# Minibinder design against an Actinomycetaceae laccase domain-containing protein

Target, a laccase domain-containing protein from Actinomycetaceae: MDQTHSTRVRVVDAISDHIDADALVVNLAEGPRTGLAVMVADCVPVCLSAAHGTILAAIHAGRTGLLGGILSATVRRIRRMSAEPISAFVGACICGQCYEVDRALWDDVAAVRPHMCTHTSWGTPSLDLREGVCSELREAGVDTIEHDLRCTRETPALHSYRRDPTCGRQALIISPSLRHAEAT

Starting binder: MKKKKETPKIKAVLEKIAEKEELPYFFIILSEEVYKEIEENGIYVIQVKDKDGNEYTIPLKKDGKL

Structure prediction before any mutation:
């Protein structure tokens, strides 16, 4: 399995069959008219909408990307294009009651982001990735945050890598607003 | 050829969703078989139609790649 937990943000200026980033941003006023998607099975999928739906983002926030600041990096990139309000939607991900981690990792996170540190429902060290995403979005000045609060591990209809390493994926999708398409 | 079109399953699901709703965000479930095909082709784009017939091509960020 070839896994990469980078913090790269890519602005989409042309549709390509090869995109190598953990966050995608499109400015519909200047780039291709496209929606964005992010595939997950436990990691945190985040969509952003800015400038009245003319700037879209899709973000894959795994543990390493979250701790490396992928959310704030994406918001900063959007701020270079617009000062208008940003809305976020945080999709279903593994919850703090299920995301068991090593004690060593837990201790490392506790030193810098203690609010992410919790325990599983069976009493072992765990990280609350959703809380980490939400706190970073707030600190970056995101104006509204909506959630799908389902835990992927605890929801049989959703794929979870922790439950089944051979699972499929869900994709969180954000698509262009039709009203803004008519304005251009 | 590397730019073969998306599978019928993926395209059909997204067209159905776009024809039903006009939402800023939504999600879909990709079976293990569909995910394996996306993984084997490297990068994948999904075509979506909205209720007015406008078409969009959505680049997917691959989970767990690179």
């Amino acid at each position: 399995m070839d896994q990469t937990h980078s913090t790269r943000v890519r602005v989409v200026d042309a549709i390509s069959d090869h995109i190598d980033a953990d966050a995608l941003v499109v400015n519909l006023a200047e780039g291709p008219r496209t929606g964005l998607a992010v595939m997950v099975a436990d990691c945190v999928p985040v969509c952003l909408s800015a400038a009245h739906g003319t700037i879209l983002a899709a973000i894959h926030a795994g543990r390493t990307g979250l701790l490396g600041g992928i959310l704030s990096a994406t918001v900063r990139r959007i701020r270079r294009m617009s000062a208008e309000p940003i809305s976020a939607f945080v999709g279903a991900c593994i919850c703090g009651q299920c995301y068991e981690v090593d004690r060593a990792l837990w201790d490392d996170v506790a030193a810098v982001r203690p609010h992410m540190c919790t325990h599983t429902s069976w009493g072992t060290p765990s990280l609350d990735l959703r809380e980490g995403v939400c706190s970073e979005l707030r600190e970056a000045g995101v104006d509204t945050i909506e959630h799908d609060l389902r835990c992927t591990r605890e929801t049989p209809a959703l794929h979870s890598y922790r439950r089944d390493p051979t699972c499929g994926r869900q994709a969180l999708i954000i698509s262009p607003s039709l009203r803004h398409a008519e304005a251009t | 050829m590397k730019k073969k079109k998306e599978t019928p399953k993926i395209k059909a699901v997204l067209e159905k969703i776009a024809e039903k709703e006009e939402l800023p965000y939504f999600f879909i479930i990709l079976s293990e078989e569909v995910y394996k095909e996306i993984e084997e082709n490297g990068i994948y784009v999904i075509q979506v139609k909205d209720k007015d017939g406008n078409e969009y091509t959505i680049p997917l960020k691959k989970d767990g790649k690179l």

All structures and effects below come from prediction, and real binding may differ.

## Mutant 1

The predicted effect of p.Tyr35Thr/p.Leu60Met/p.Lys65Gln is negative, and the mutant has no reliable pose. In the starting binder, helical Tyr35 lies against target Met39 and Arg169 and hydrogen-bonds to the latter, a reach threonine probably lacks. Leu60 only grazes the target and Lys65 has no steady contact, so Tyr35 is the likeliest cause, though it is not isolated here.

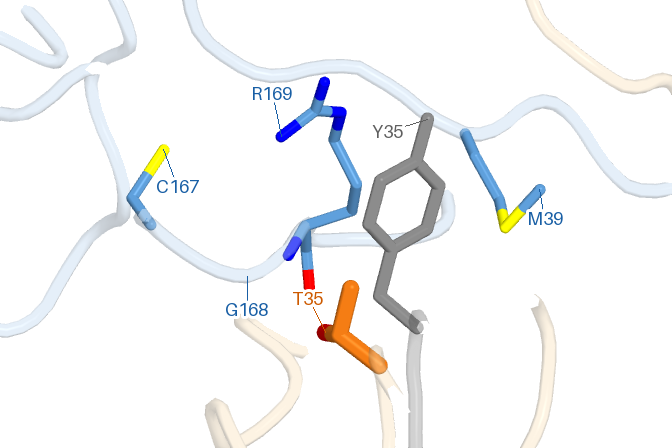
p.Tyr35Thr, overlaid on the earlier pose, with the old side chain gray, the new one orange and target Met39 and Arg169 blue. The close-ups each come from a single predicted structure, whose polar contacts are dashed; the text follows the consensus of the predictions, so the two can differ.

## Mutant 2

With p.Glu32Tyr, the modelled interface deteriorates. Binder Glu32 rests on Thr166 in a target loop, whereas the tyrosine version cannot be placed with confidence. A rigid ring may fit this spot less well than a flexible acid.

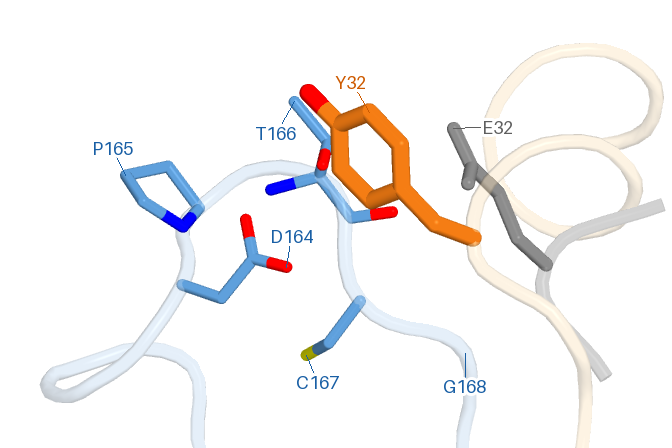
p.Glu32Tyr, overlaid on the earlier pose, beside target Thr166 and Cys167.

## Mutant 3

The single substitution p.Tyr35Met is predicted to weaken binding and leaves the pose uncertain. Methionine is hydrophobic but offers neither a flat ring nor a hydroxyl to target Met39 and Arg169, suggesting that this site needs more than nonpolar bulk. The starting binder remains the current lead.

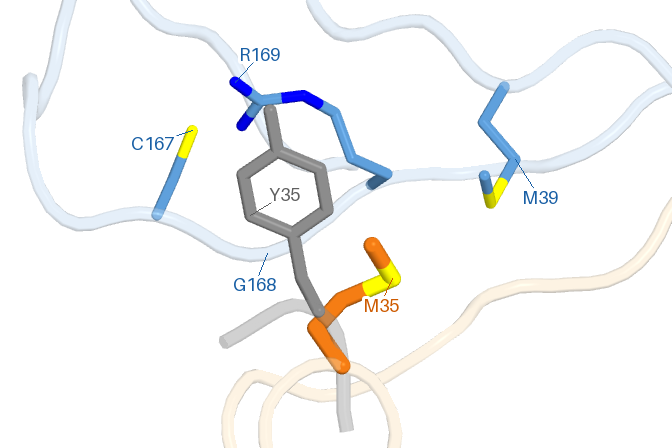
p.Tyr35Met near target Met39 and Arg169.

## Mutant 4

For p.Tyr44Asp, the predicted effect is positive, and this mutant becomes the current lead. The binder's loop tyrosine brushes target Asp17, and the aspartate lightly touches Asp17, His18 and Ile19. These faint contacts explain little. Elsewhere, binder Lys61 gains packing on target Leu24 and Val38 and a backbone hydrogen bond with Ala37, so the benefit may come indirectly from a better-seated third strand.

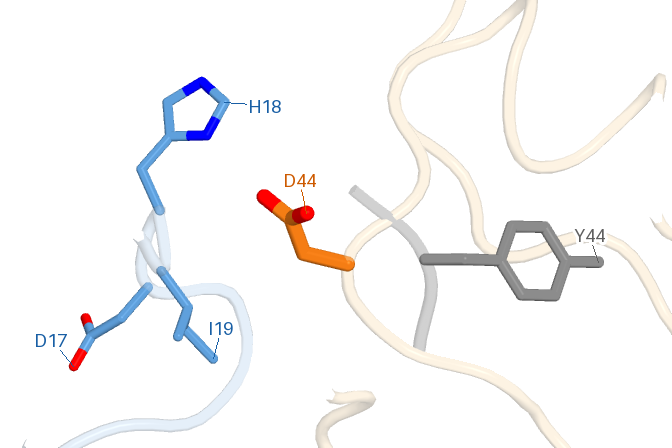
p.Tyr44Asp beside target Asp17, His18 and Ile19.

## Mutant 5

The p.Leu30Ser mutant is predicted to bind much more weakly, with no dependable pose. Leu30, in the binder's first strand, packs against target Met39 and Arg169 while its backbone hydrogen-bonds to His159 and Arg169. Serine retains the backbone groups, so the missing hydrophobic side chain is probably what holds them in position.

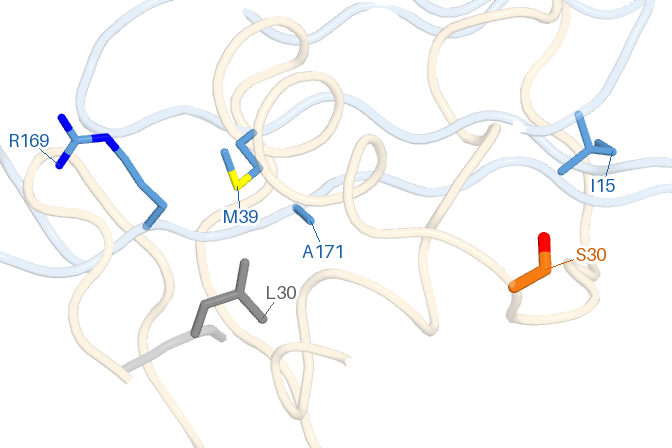
p.Leu30Ser, overlaid on the earlier pose, near target Met39, Arg169 and Ala171.

## Mutant 6

With p.Ile17Phe/p.Ile29Ser, the modelled interface is about as good as before, and the current lead stays. In the binder's first helix, Phe17 packs on target Phe89 just as isoleucine does. Strand position 29 trades packing on target His159 for a hydrogen bond to it. Both sites appear tolerant, although opposing effects could cancel.

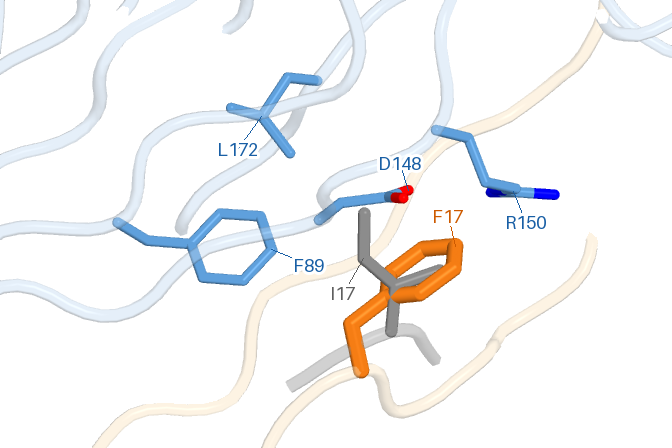
p.Ile17Phe near target Phe89 and Leu172.

## Mutant 7

The predicted effect of p.Pro24Ser/p.Leu30Gln/p.Glu32Leu is strongly negative, and no convincing complex forms. In the current lead, Pro24 touches target Ser175, and Glu32 lies on Thr166 and Cys167. Glutamine at binder position 30 would bring a polar amide against target Met39. That could suffice, but the three effects cannot be separated.

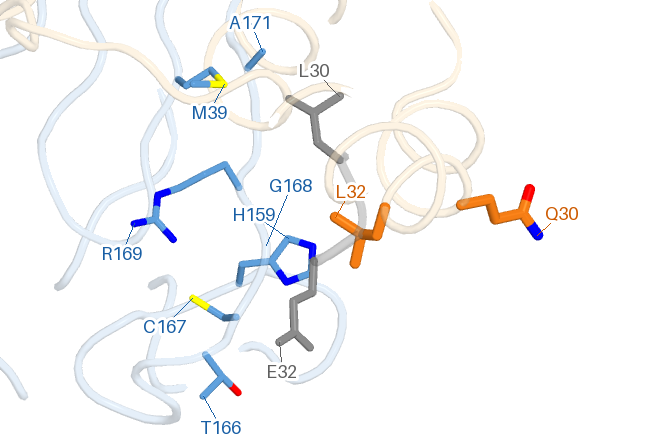
p.Leu30Gln/p.Glu32Leu, overlaid on the earlier pose, near target Met39, Thr166, Cys167 and Arg169.

## Mutant 8

With p.Tyr56Arg/p.Ile58His, the modelled interface deteriorates sharply and the binder's position becomes uncertain. Both residues belong to its third strand, where Tyr56 contacts target Leu178 and Ile58 covers Gly35, Leu36, Ala37 and Ile173. A charged arginine and a polar histidine plausibly suit these nonpolar partners poorly, and either could be responsible.

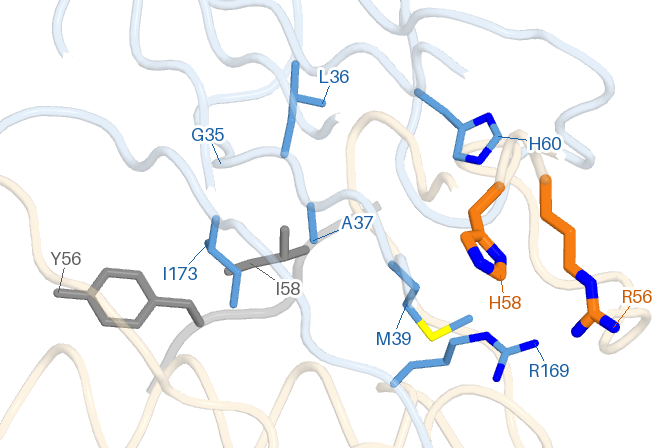
p.Tyr56Arg/p.Ile58His, overlaid on the earlier pose, with target Gly35, Leu36, Ala37 and Ile173.

## Mutant 9

Binding is predicted to be far weaker with p.Leu30Glu, which yields no trustworthy pose. Glutamate might seem a partner for target Arg169, but it also replaces leucine's packing on Met39 with a charge. Together with the serine result, this suggests that binder position 30 needs a hydrophobic side chain.

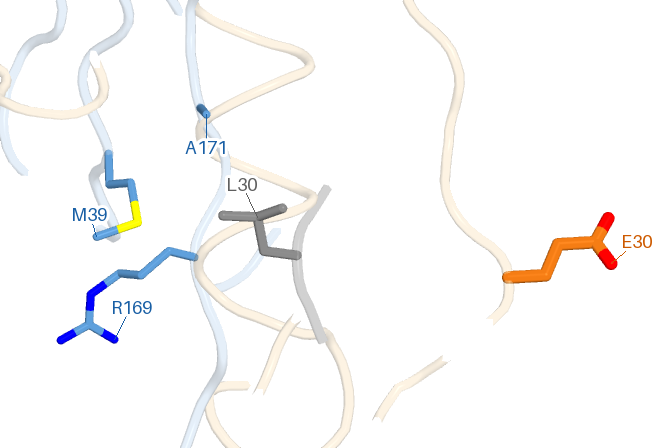
p.Leu30Glu, overlaid on the earlier pose, near target Met39, Arg169 and Ala171.

## Mutant 10

The combination p.Tyr25Leu/p.Leu30Gly/p.Asp44Lys has a strongly negative predicted effect and no settled pose. It removes the binder's Tyr25 ring from target Cys47, Phe89 and Ile174, deletes the Leu30 side chain and reverses the charge at loop position 44. Given the sensitivity of position 30, little can be concluded about the other two.

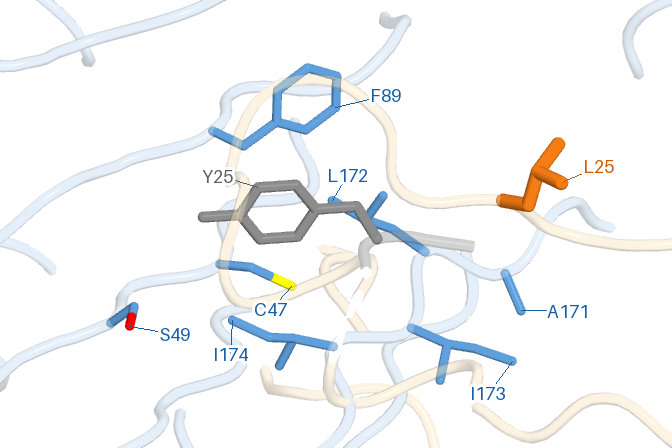
p.Tyr25Leu, overlaid on the earlier pose, near target Cys47, Phe89 and Ile174.

## Mutant 11

The p.Tyr35Glu/p.Thr57Gln/p.Ile58Ser mutant is expected to bind much more weakly and is not reliably docked. Binder Thr57 bonds to target Thr34 through its backbone, which glutamine could in principle preserve. Losing both the Tyr35 ring over target Met39 and the Ile58 packing on Ile173 seems the more probable cause.

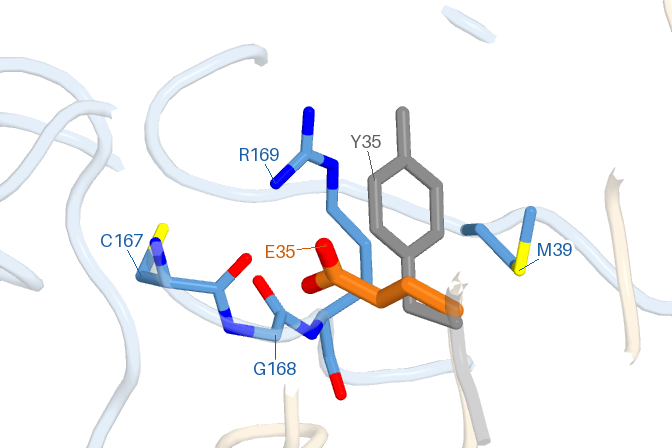
p.Tyr35Glu, overlaid on the earlier pose, near target Met39 and Arg169.

## Mutant 12

The modelled interface deteriorates greatly with p.Glu32Lys/p.Leu60Glu/p.Leu66Tyr, leaving no credible pose. In the current lead, Leu60 packs on target Ala37 and Met39, and terminal Leu66 on Cys43. A charge on the nonpolar patch at binder position 60 may be costly, but so may the charge reversal at 32 or the larger ring at 66.

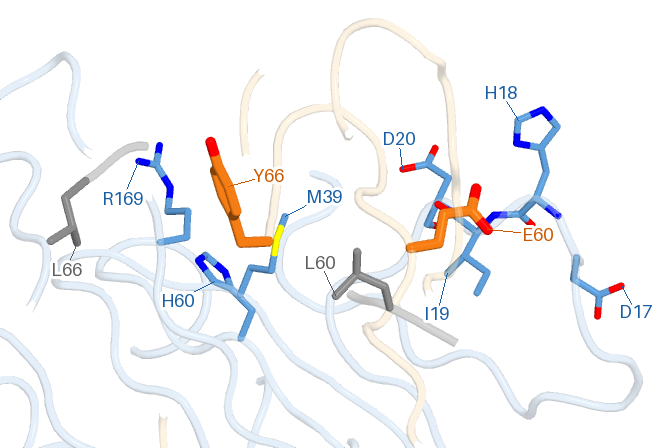
p.Leu60Glu/p.Leu66Tyr, overlaid on the earlier pose, with target Asp20, Met39, His60 and Arg169.

## Mutant 13

For p.Glu22Gln/p.Glu32Phe, the predicted effect is strongly negative, and the pose is unresolved. Binder Glu22 has no lasting target contact, which points toward position 32, beside target Thr166 and Cys167. Tyrosine, leucine, lysine and phenylalanine all lack its negative charge and all appear in poorer mutants, though only tyrosine is tested alone.

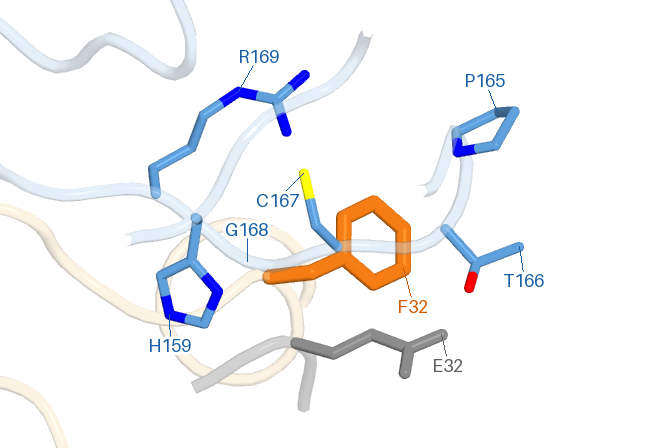
p.Glu32Phe, overlaid on the earlier pose, near target Thr166, Cys167 and Arg169.

## Mutant 14

The p.Pro24Lys mutant is predicted to bind more tightly and becomes the current lead. Just before the binder's first strand, proline only packs on target Ser175, whereas lysine forms a backbone hydrogen bond with it. Binder Glu22 also gains backbone bonds to target Ser177. Proline has no backbone NH, so the benefit plausibly comes from extended strand pairing more than from lysine's charge.

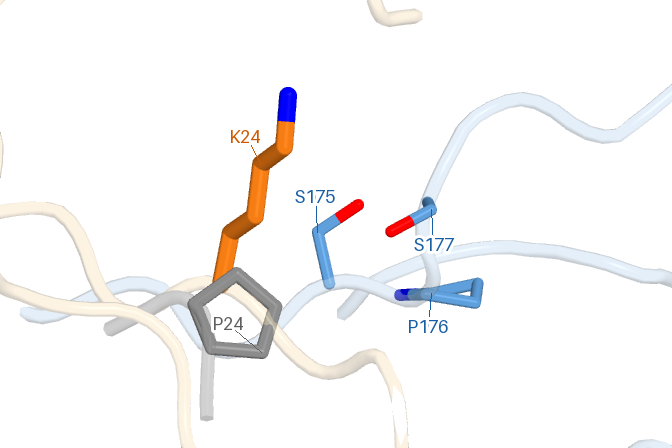
p.Pro24Lys beside target Ser175, Pro176 and Ser177.

## Mutant 15

With p.Phe27Tyr/p.Lys61Ile, the modelled interface improves, and both substitutions are carried forward. In the binder's first strand, Phe27 packs on target Leu158 and Gln170. Tyrosine packs on Asp148, Gln170 and Leu172, and adds hydrogen bonds to Asp148 and the Ala92 backbone, partners that suit a hydroxyl.

In the third strand, Ile61 gives up lysine's contacts with target Ala21 and His60 but adds Ala23 and Ala58, keeping Asp22, Leu24, Val38 and the backbone bonds to Ala37 and Met39. A branched hydrophobic residue seems well matched to this mostly nonpolar site. Either substitution, or both, may supply the gain.

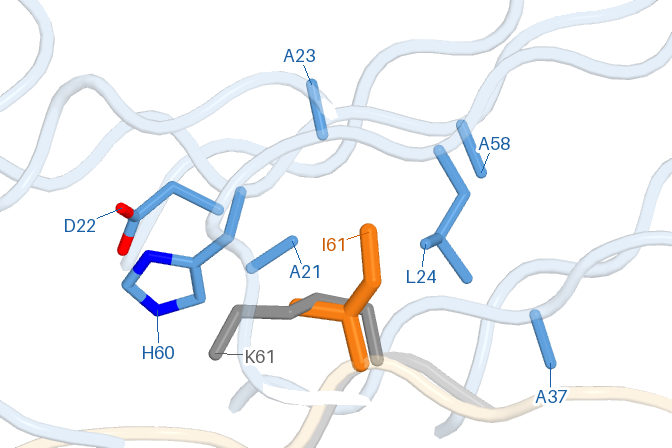
p.Lys61Ile among target Asp22, Ala23, Leu24 and Ala58.

## Mutant 16

The predicted effect of p.Ile58Tyr is roughly neutral, so the current lead is retained. The binder's tyrosine keeps packing on target Gly35 and Ile173, loses Leu36 and Ala37, and reaches Ser175 with a hydrogen bond. The new bond may simply offset the lost packing.

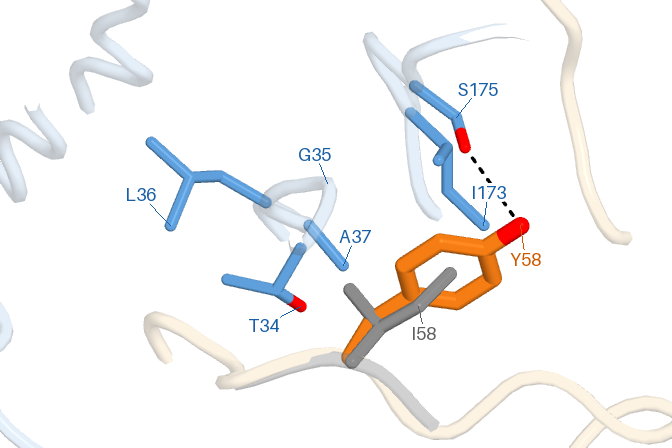
p.Ile58Tyr near target Gly35, Ile173 and Ser175.

## Mutant 17

Predicted binding is essentially unchanged by p.Ile61Ala/p.Asp63Glu, and neither is kept. Binder Ala61 retains the backbone bonds and packing on target Leu24 and Val38, but loses Asp22, Ala23 and Ala58. Loop residue Asp63 has a salt bridge to target Arg169 and hydrogen bonds to Met39, Ala41 and His60, whereas glutamate merely rests on His60. The contacts do not explain why these losses cost so little.

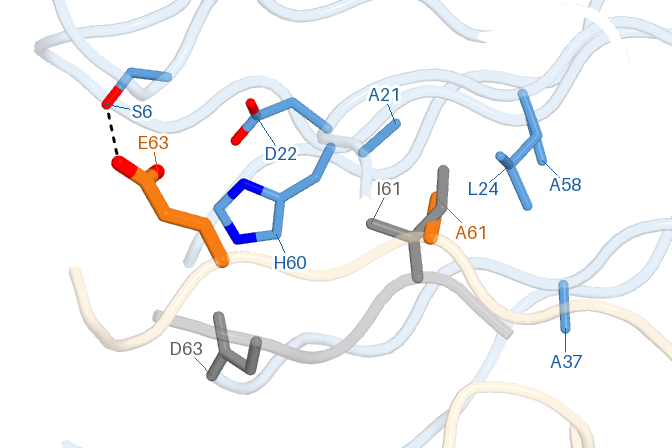
p.Ile61Ala/p.Asp63Glu with target Asp22, Leu24, Ala58 and His60.

## Mutant 18

The p.Glu22Gly/p.Ile58Tyr/p.Pro59Tyr mutant is predicted to bind more tightly, and all three substitutions are kept. In the binder's third strand, Tyr59 preserves proline's packing on target Ile19, Thr34 and Leu36 and extends it to Val12 and Ile15. It also adds a backbone bond with Gly35 to the one with Ala37. Binder Tyr58 again hydrogen-bonds to target Ser175, while Gly22 loses the bonds to Ser177 and only grazes Leu178.

Since p.Ile58Tyr alone is neutral, the larger ring and restored NH at position 59 offer a plausible explanation, although no mutant isolates that substitution.

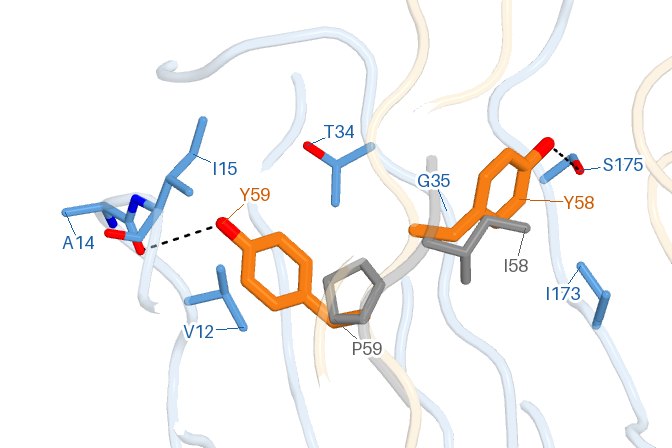
p.Ile58Tyr/p.Pro59Tyr with target Val12, Ile15, Gly35, Ile173 and Ser175.

## What the target favors

Mutant 18 is the best design overall, with a confidently modelled interface and a large predicted improvement over the start. It carries p.Glu22Gly/p.Pro24Lys/p.Phe27Tyr/p.Tyr44Asp/p.Ile58Tyr/p.Pro59Tyr/p.Lys61Ile.

Final binder: MKKKKETPKIKAVLEKIAEKEGLKYFYIILSEEVYKEIEENGIDVIQVKDKDGNEYTYYLIKDGKL

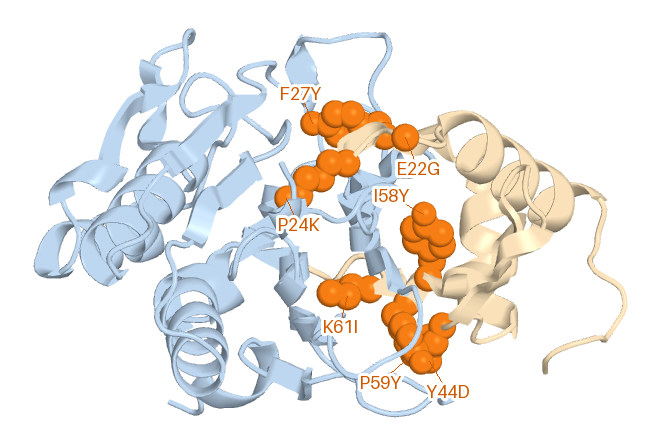
The final complex, with the target pale blue, the binder pale orange and side chains that differ from the start as orange spheres.

The predictions favor a binder that pairs with two stretches of target backbone: binder residues 24–30 along target Arg169–Ser175, and 57–63 along Arg33–Met39. Replacing the prolines at binder positions 24 and 59 accompanies extra backbone bonds in each stretch.

The clearest side-chain preferences are hydrophobic Leu30 and aromatic Tyr35 over target Met39 and Arg169, and Glu32 beside Thr166. The better models also have Tyr27 bonding to target Asp148, Tyr59 on the hydrophobic patch of Val12, Ile15 and Ile19, and a nonpolar residue at 61 against Leu24 and Val38, though these arise only in combinations. Binder position 58 accepts isoleucine or tyrosine over target Ile173, and aspartate is preferred to tyrosine at 44.

The predictions argue against small or charged residues at binder position 30, removing the ring at 35 and adding one at 32. Less certainly, they also disfavor histidine or serine at 58 and a charge at 60.